# Fitting a helical minibinder to a UPF0235 protein

How does a helix grip a surface that offers few large side chains to hold? This site on the UPF0235 protein ENS62_16335, from Verrucomicrobiota, is largely loop, rich in glycine and proline, with an arginine alongside. Our 64-residue minibinder must cover nonpolar patches while accommodating exposed backbone and positive charge. Every structure and binding outcome here is predicted, and none is measured.

Target: MAPNAKLNREAGELPAYLRVCPGGVSLAVKVQPRASRNEIGEAAGGELKIKVTAPPVECAANEGLREFLAEILECPKSAVTLLRGETSRHKLVLVRGLSASAVAGKLARRT

Starting binder: SDLEKLRRMIEEDRELLSFLFRRLERFLEEGDYEEAEEQLRFIRENAERMFRDLEEQWEKVKAQ

The predicted pose of the binder on its target:
Amino acid sequence: MAPNAKLNREAGELPAYLRVCPGGVSLAVKVQPRASRNEIGEAAGGELKIKVTAPPVECAANEGLREFLAEILECPKSAVTLLRGETSRHKLVLVRGLSASAVAGKLARRT
Amino acid sequence: SDLEKLRRMIEEDRELLSFLFRRLERFLEEGDYEEAEEQLRFIRENAERMFRDLEEQWEKVKAQ
């Protein structure tokens, strides 16, 4: 087996929903509120689906997303910032202080 | 208020810096020097943003 062919990550081989940014990584998500539990869904169209239990109210869904991401990425909530999509299910999130490979690995363990 | 916002920014920056430095310490303890170098870059980039944002907010507080 080519032991590192599928486990190696190069900057250009990141999932489409991740992009390297100064100080961290941006994460493109599509939020599904009112789910029975928080969970990472499938990736599609350059976005990662994330289910949150919060109702489909803008503030609650956004806070639920930040809390869930901070939990699975093992970082403080202040490291997770909503950059765009405050009123949309399509959101761009910045995760500070973690590399793209670290974020990708933590997200993959939760799918 | 502008002052309340500044205090919140300081609290969040302290929390994030603590997290960033703990990661650096862990990489050094584990001998992961490439990761440590990247973590130092993250610390610098975030600190530069924090400084810029804190100065901007401080100017708003002074303009009251």

Binder helix 1 lies along target P76, S78, A79, G97 and L98, and helix 2 meets target P22, G23 and R96 through S99. All mutations are in the binder, and the residues they touch belong to the target. Each mutant is compared with the working design, the best so far.

## 1. L16W and F42D

L16 rests against A79 and R96, while F42 covers G23, G97, L98 and S99. Predicted binding is greatly reduced, and no reliable complex emerges. Tryptophan may crowd its site, and aspartate puts charge where a nonpolar ring lay. Either could be responsible.

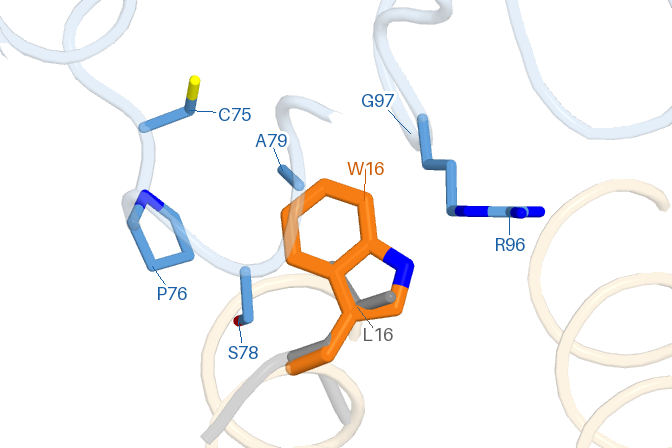
L16W on the earlier design's pose near target A79 and R96, with the old side chain gray, the new one orange and target residues blue. These views use one predicted model apiece and draw its polar contacts as dashes; the text goes by what most predictions agree on, which may be fewer bonds.

## 2. E12D and E15K

Both glutamates meet S78, E15 through a hydrogen bond, and E15 also leans on P76. The predicted effect on binding is neutral, so neither mutation is kept. D12 retains its contact and adds a backbone hydrogen bond with S78, while K15 only grazes P76 and S78. This edge seems tolerant, though a gain could be masking a loss.

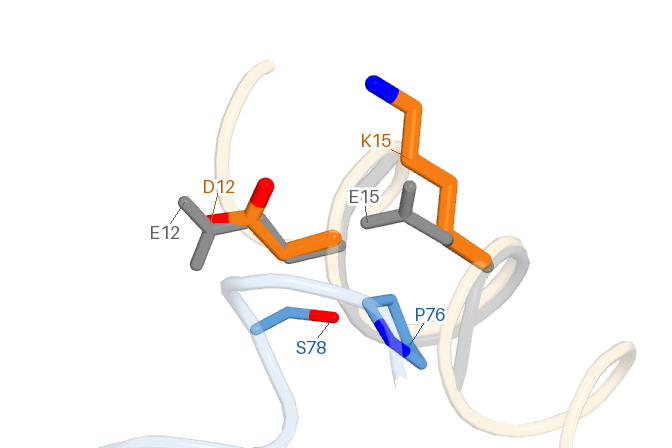
E12D and E15K beside target P76 and S78.

## 3. L16N and F42K

L16 contacts A79 and R96, and F42 spans G23 and G97 through S99. Set against the working design, this mutant is far inferior in predicted binding. It has no dependable pose, plausibly because two hydrophobic contacts now carry polar groups that are costly to take out of water.

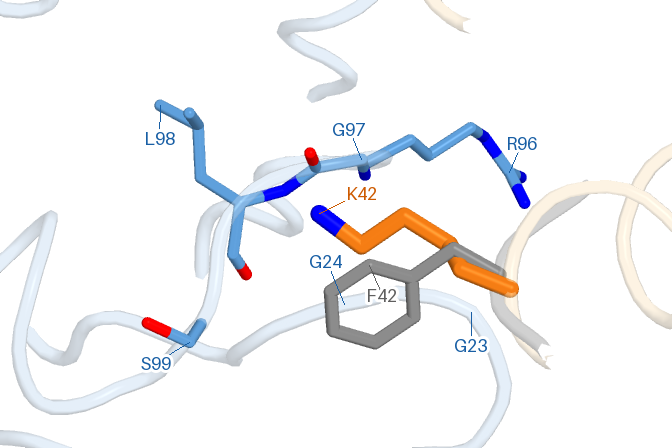
F42K on the earlier design's pose, near target G23, G97, L98 and S99.

## 4. N46F and R49Y

N46 hydrogen-bonds to the G23 backbone, and both it and R49 lie against R96. With these mutations, modelled binding weakens sharply and the binder finds no clear placement. Phenylalanine cannot replace the amide's hydrogen bond, a loss that may outweigh any relief from separating two arginines.

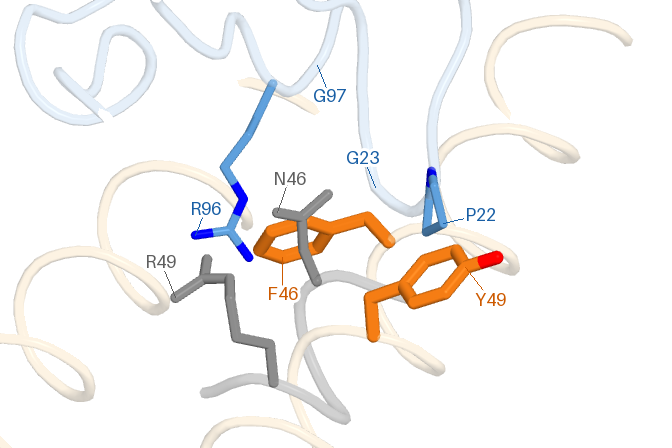
N46F and R49Y near target G23 and R96.

## 5. F19Y and N46D

F19 sits on C75, P76 and L98, and N46 reaches the G23 backbone and R96. The pair greatly loosens predicted binding, leaving no trustworthy pose. Both mutations preserve shape fairly well but alter chemistry: tyrosine brings a hydroxyl to a nonpolar patch, and aspartate cannot donate a hydrogen bond as asparagine does. Their effects cannot be separated.

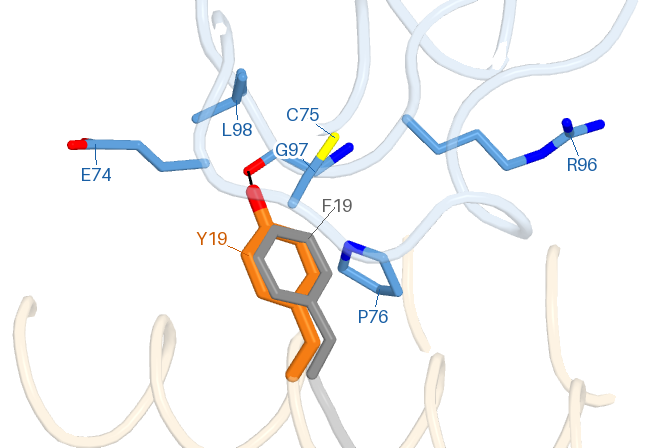
F19Y near target C75, P76 and L98.

## 6. L16F and F19L

These helix 1 neighbours cover A79 and R96 (L16) and C75, P76 and L98 (F19). After the swap, computed binding is much reduced, with no convincing complex. The composition is identical, so the placement of bulk probably matters: a ring may be too large at 16, or leucine too small at 19.

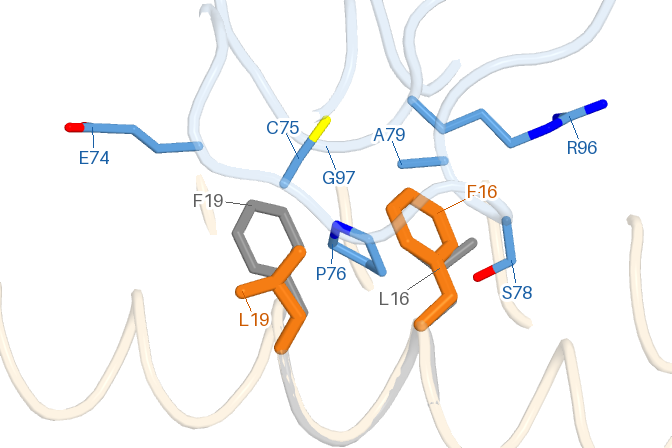
L16F and F19L on the earlier design's pose, near target C75, P76, A79 and R96.

## 7. F19L and L20N

F19 lies across C75, P76 and L98, and L20 touches G97. The predicted effect is a large reduction in binding, and the pose is unresolved. F19L is common to this mutant and the previous one, which casts suspicion on losing the ring without isolating it.

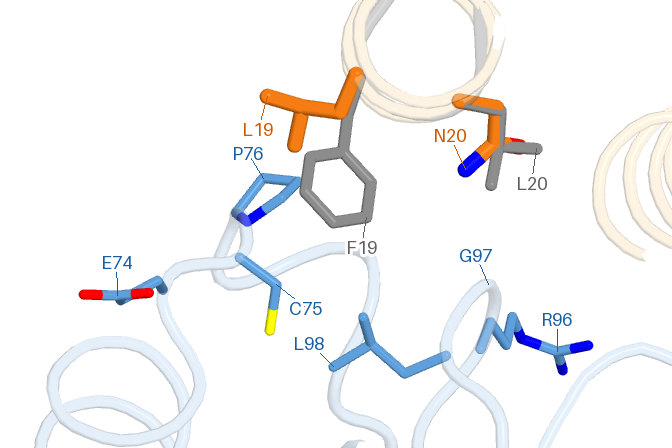
F19L and L20N on the earlier design's pose, near target C75, P76, G97 and L98.

## 8. E15P and R49K

E15 contacts P76 and hydrogen-bonds to S78, while R49 lies against the like-charged R96. The mutant's predicted binding is inferior to the working design's. Both new residues barely reach those partners, although F19 gains contact with G97. Since K15 also made little contact in a neutral mutant, proline's tendency to disrupt helices is a plausible cause, though K49 may contribute.

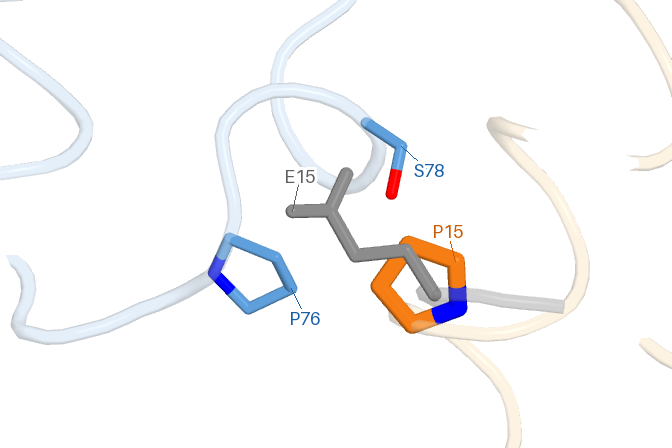
E15P beside target P76 and S78.

## 9. L16Y and R23I

L16 meets A79 and R96, while binder R23 touches L98 and hydrogen-bonds to the G97 backbone. With this pair, predicted binding weakens severely, and no credible pose remains. Isoleucine cannot make that bond, and tyrosine may, like the other rings tried at 16, be too bulky.

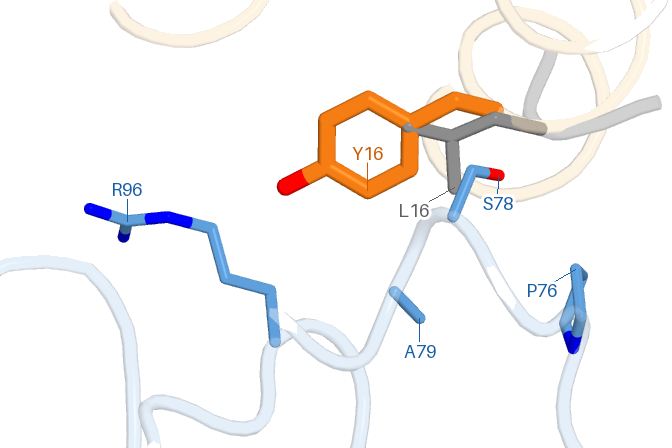
L16Y near target A79 and R96.

## 10. F19W and E45D

F19 covers C75, P76 and L98. E45 rests on P22 and G23 and hydrogen-bonds to the G23 backbone. Together the mutations tighten predicted binding, and both enter the working design.

W19 keeps the old contacts and extends to G97, while D45 preserves those of glutamate. Binder R23 loses its packing with L98. The broader ring, with no added hydroxyl, is an appealing explanation, but the shorter acid may also help.

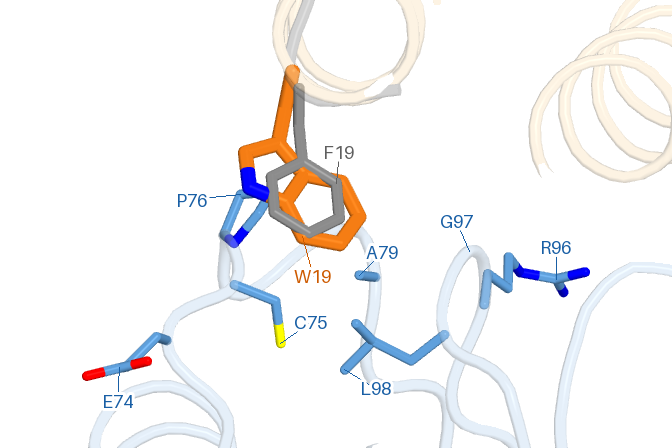
F19W among target C75, P76, G97 and L98.

## 11. E38T and F42S

E38 only brushes S99, whereas F42 covers G23 and G97 through S99. Predicted binding is greatly reduced. T38 makes no lasting contact, S42 scarcely reaches G97, and both D45 and N46 lose their hydrogen bonds to G23. A substantial side chain at 42 may help seat helix 2 so that those bonds can form.

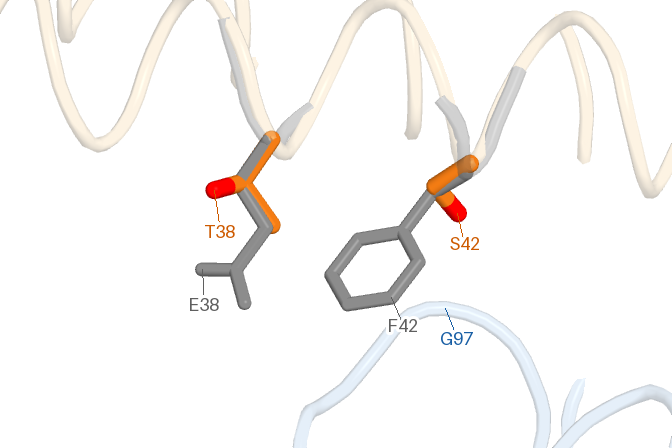
E38T and F42S near target G97, with the old binder laid onto the new pose.

## 12. E12Y and N46K

E12 touches S78, and N46 contacts R96 while bonding to the G23 backbone. The computed effect is a steep reduction in binding, without a reliable pose. Lysine may be too long to preserve that bond, and it brings positive charge near R96. Tyrosine's share is unknown.

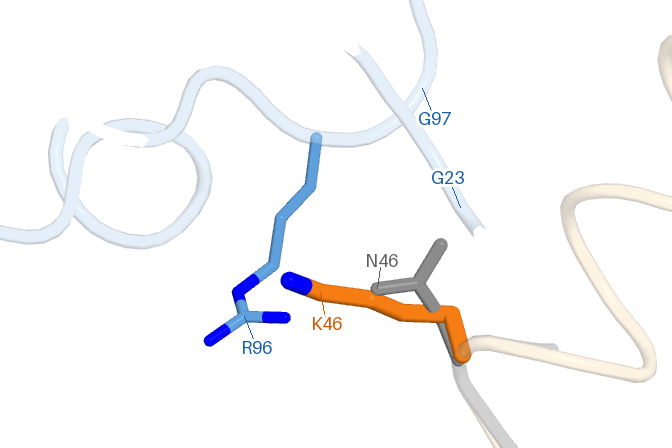
N46K on the earlier design's pose, near target G23, R96 and G97.

## 13. L20S and F42L

L20 now barely reaches G97, while F42 still spans G23 and G97 through S99. This mutant proves superior in predicted binding, and both mutations are carried forward.

S20 stays marginal, and L42 contacts just G23 and L98. Binder E38 settles against S99, and binder R23 regains L98, though it also nears the like-charged K106. Leucine may preserve the hydrophobic contact while leaving its neighbours room, but the contacts do not reveal which mutation helps.

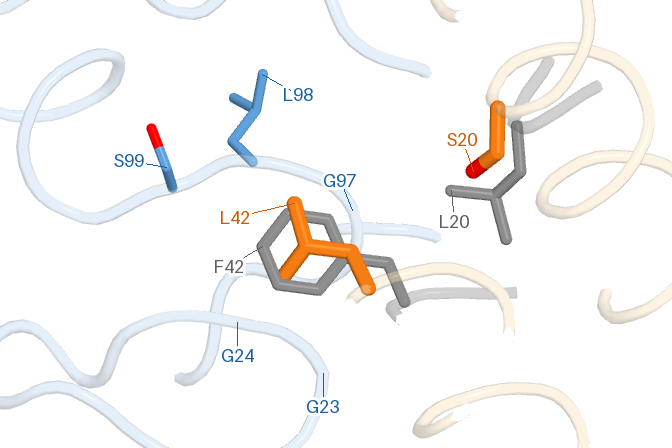
L20S and F42L near target G23, G97, L98 and S99.

## 14. L42A and R49Y

L42 sits on G23 and L98, and R49 on R96. With these mutations, modelled binding weakens greatly, and the binder shifts. A42 retains only L98, Y49 touches G23, L94 and R96, and binder E38 gains a hydrogen bond to S101. Meanwhile, binder E15 loses P76 and S78, and D45 loses P22. Too little bulk at 42, or too much at 49, could explain the move.

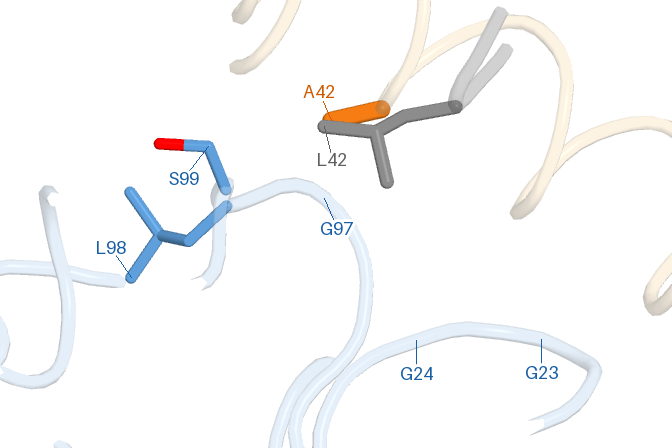
L42A near target G23 and L98.

## 15. L16V and R49L

L16 contacts A79 and R96, and R49 also touches R96. The pair roughly preserves predicted binding and is not adopted. V16 keeps both partners and adds S78, while L49 turns to P22. Binder D13 forms a salt bridge with R96, but E15 loses P76. A compact aliphatic residue apparently fits at 16, and arginine seems dispensable at 49.

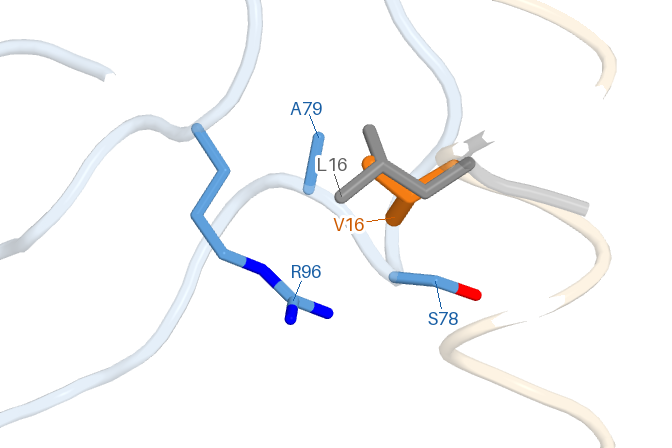
L16V beside target S78, A79 and R96.

## 16. E12D and L16V

E12 rests on S78, and L16 on A79 and R96. Predicted binding is essentially unchanged, so the working design stands. D12 keeps S78, V16 touches all three residues, and R49 leaves R96. The salt bridge from binder D13 to R96 appears again, suggesting that valine makes room for it, though without a net benefit.

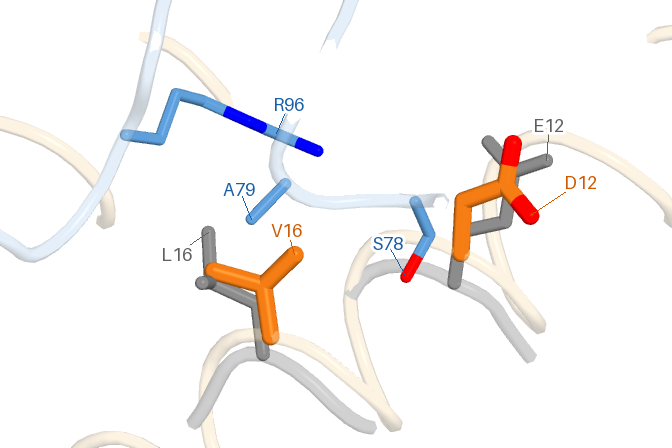
E12D and L16V near target S78, A79 and R96.

## What this target wants

The best design is mutant 13, carrying F19W, L20S, F42L and E45D. Its interface is confidently modelled, and its predicted binding is far better than the starting binder's.

Final binder: SDLEKLRRMIEEDRELLSWSFRRLERFLEEGDYEEAEEQLRLIRDNAERMFRDLEEQWEKVKAQ

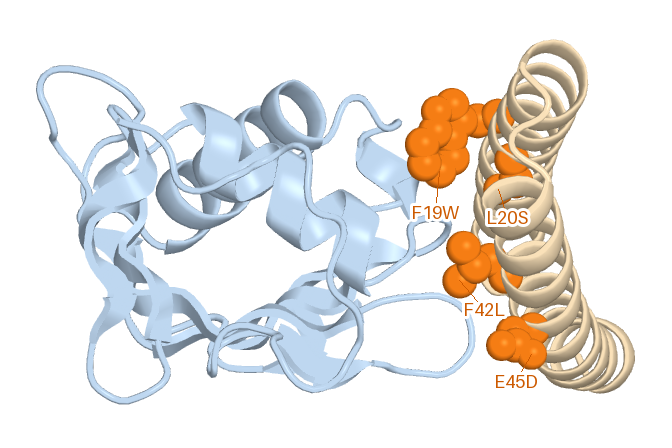
The final complex, with the target pale blue, the binder pale orange and the side chains that differ from the start as orange spheres.

The predictions favor three hydrophobic contacts of distinct sizes: tryptophan at binder position 19 over target C75, P76, G97 and L98; leucine at 42 against G23 and L98; and leucine or valine at 16 beside A79 and R96. They also favor short polar side chains that bond to exposed backbone, with binder D45 and N46 engaging target G23, and binder Q39 reaching G97. Binder positions 12, 15, 20 and 49 appear more permissive.

Mutations came in pairs, so individual preferences remain inferences. With that caveat, the predictions argue against rings or asparagine at 16, leucine or tyrosine at 19, charged or tiny residues at 42, proline at 15, tyrosine at 49, and replacing N46.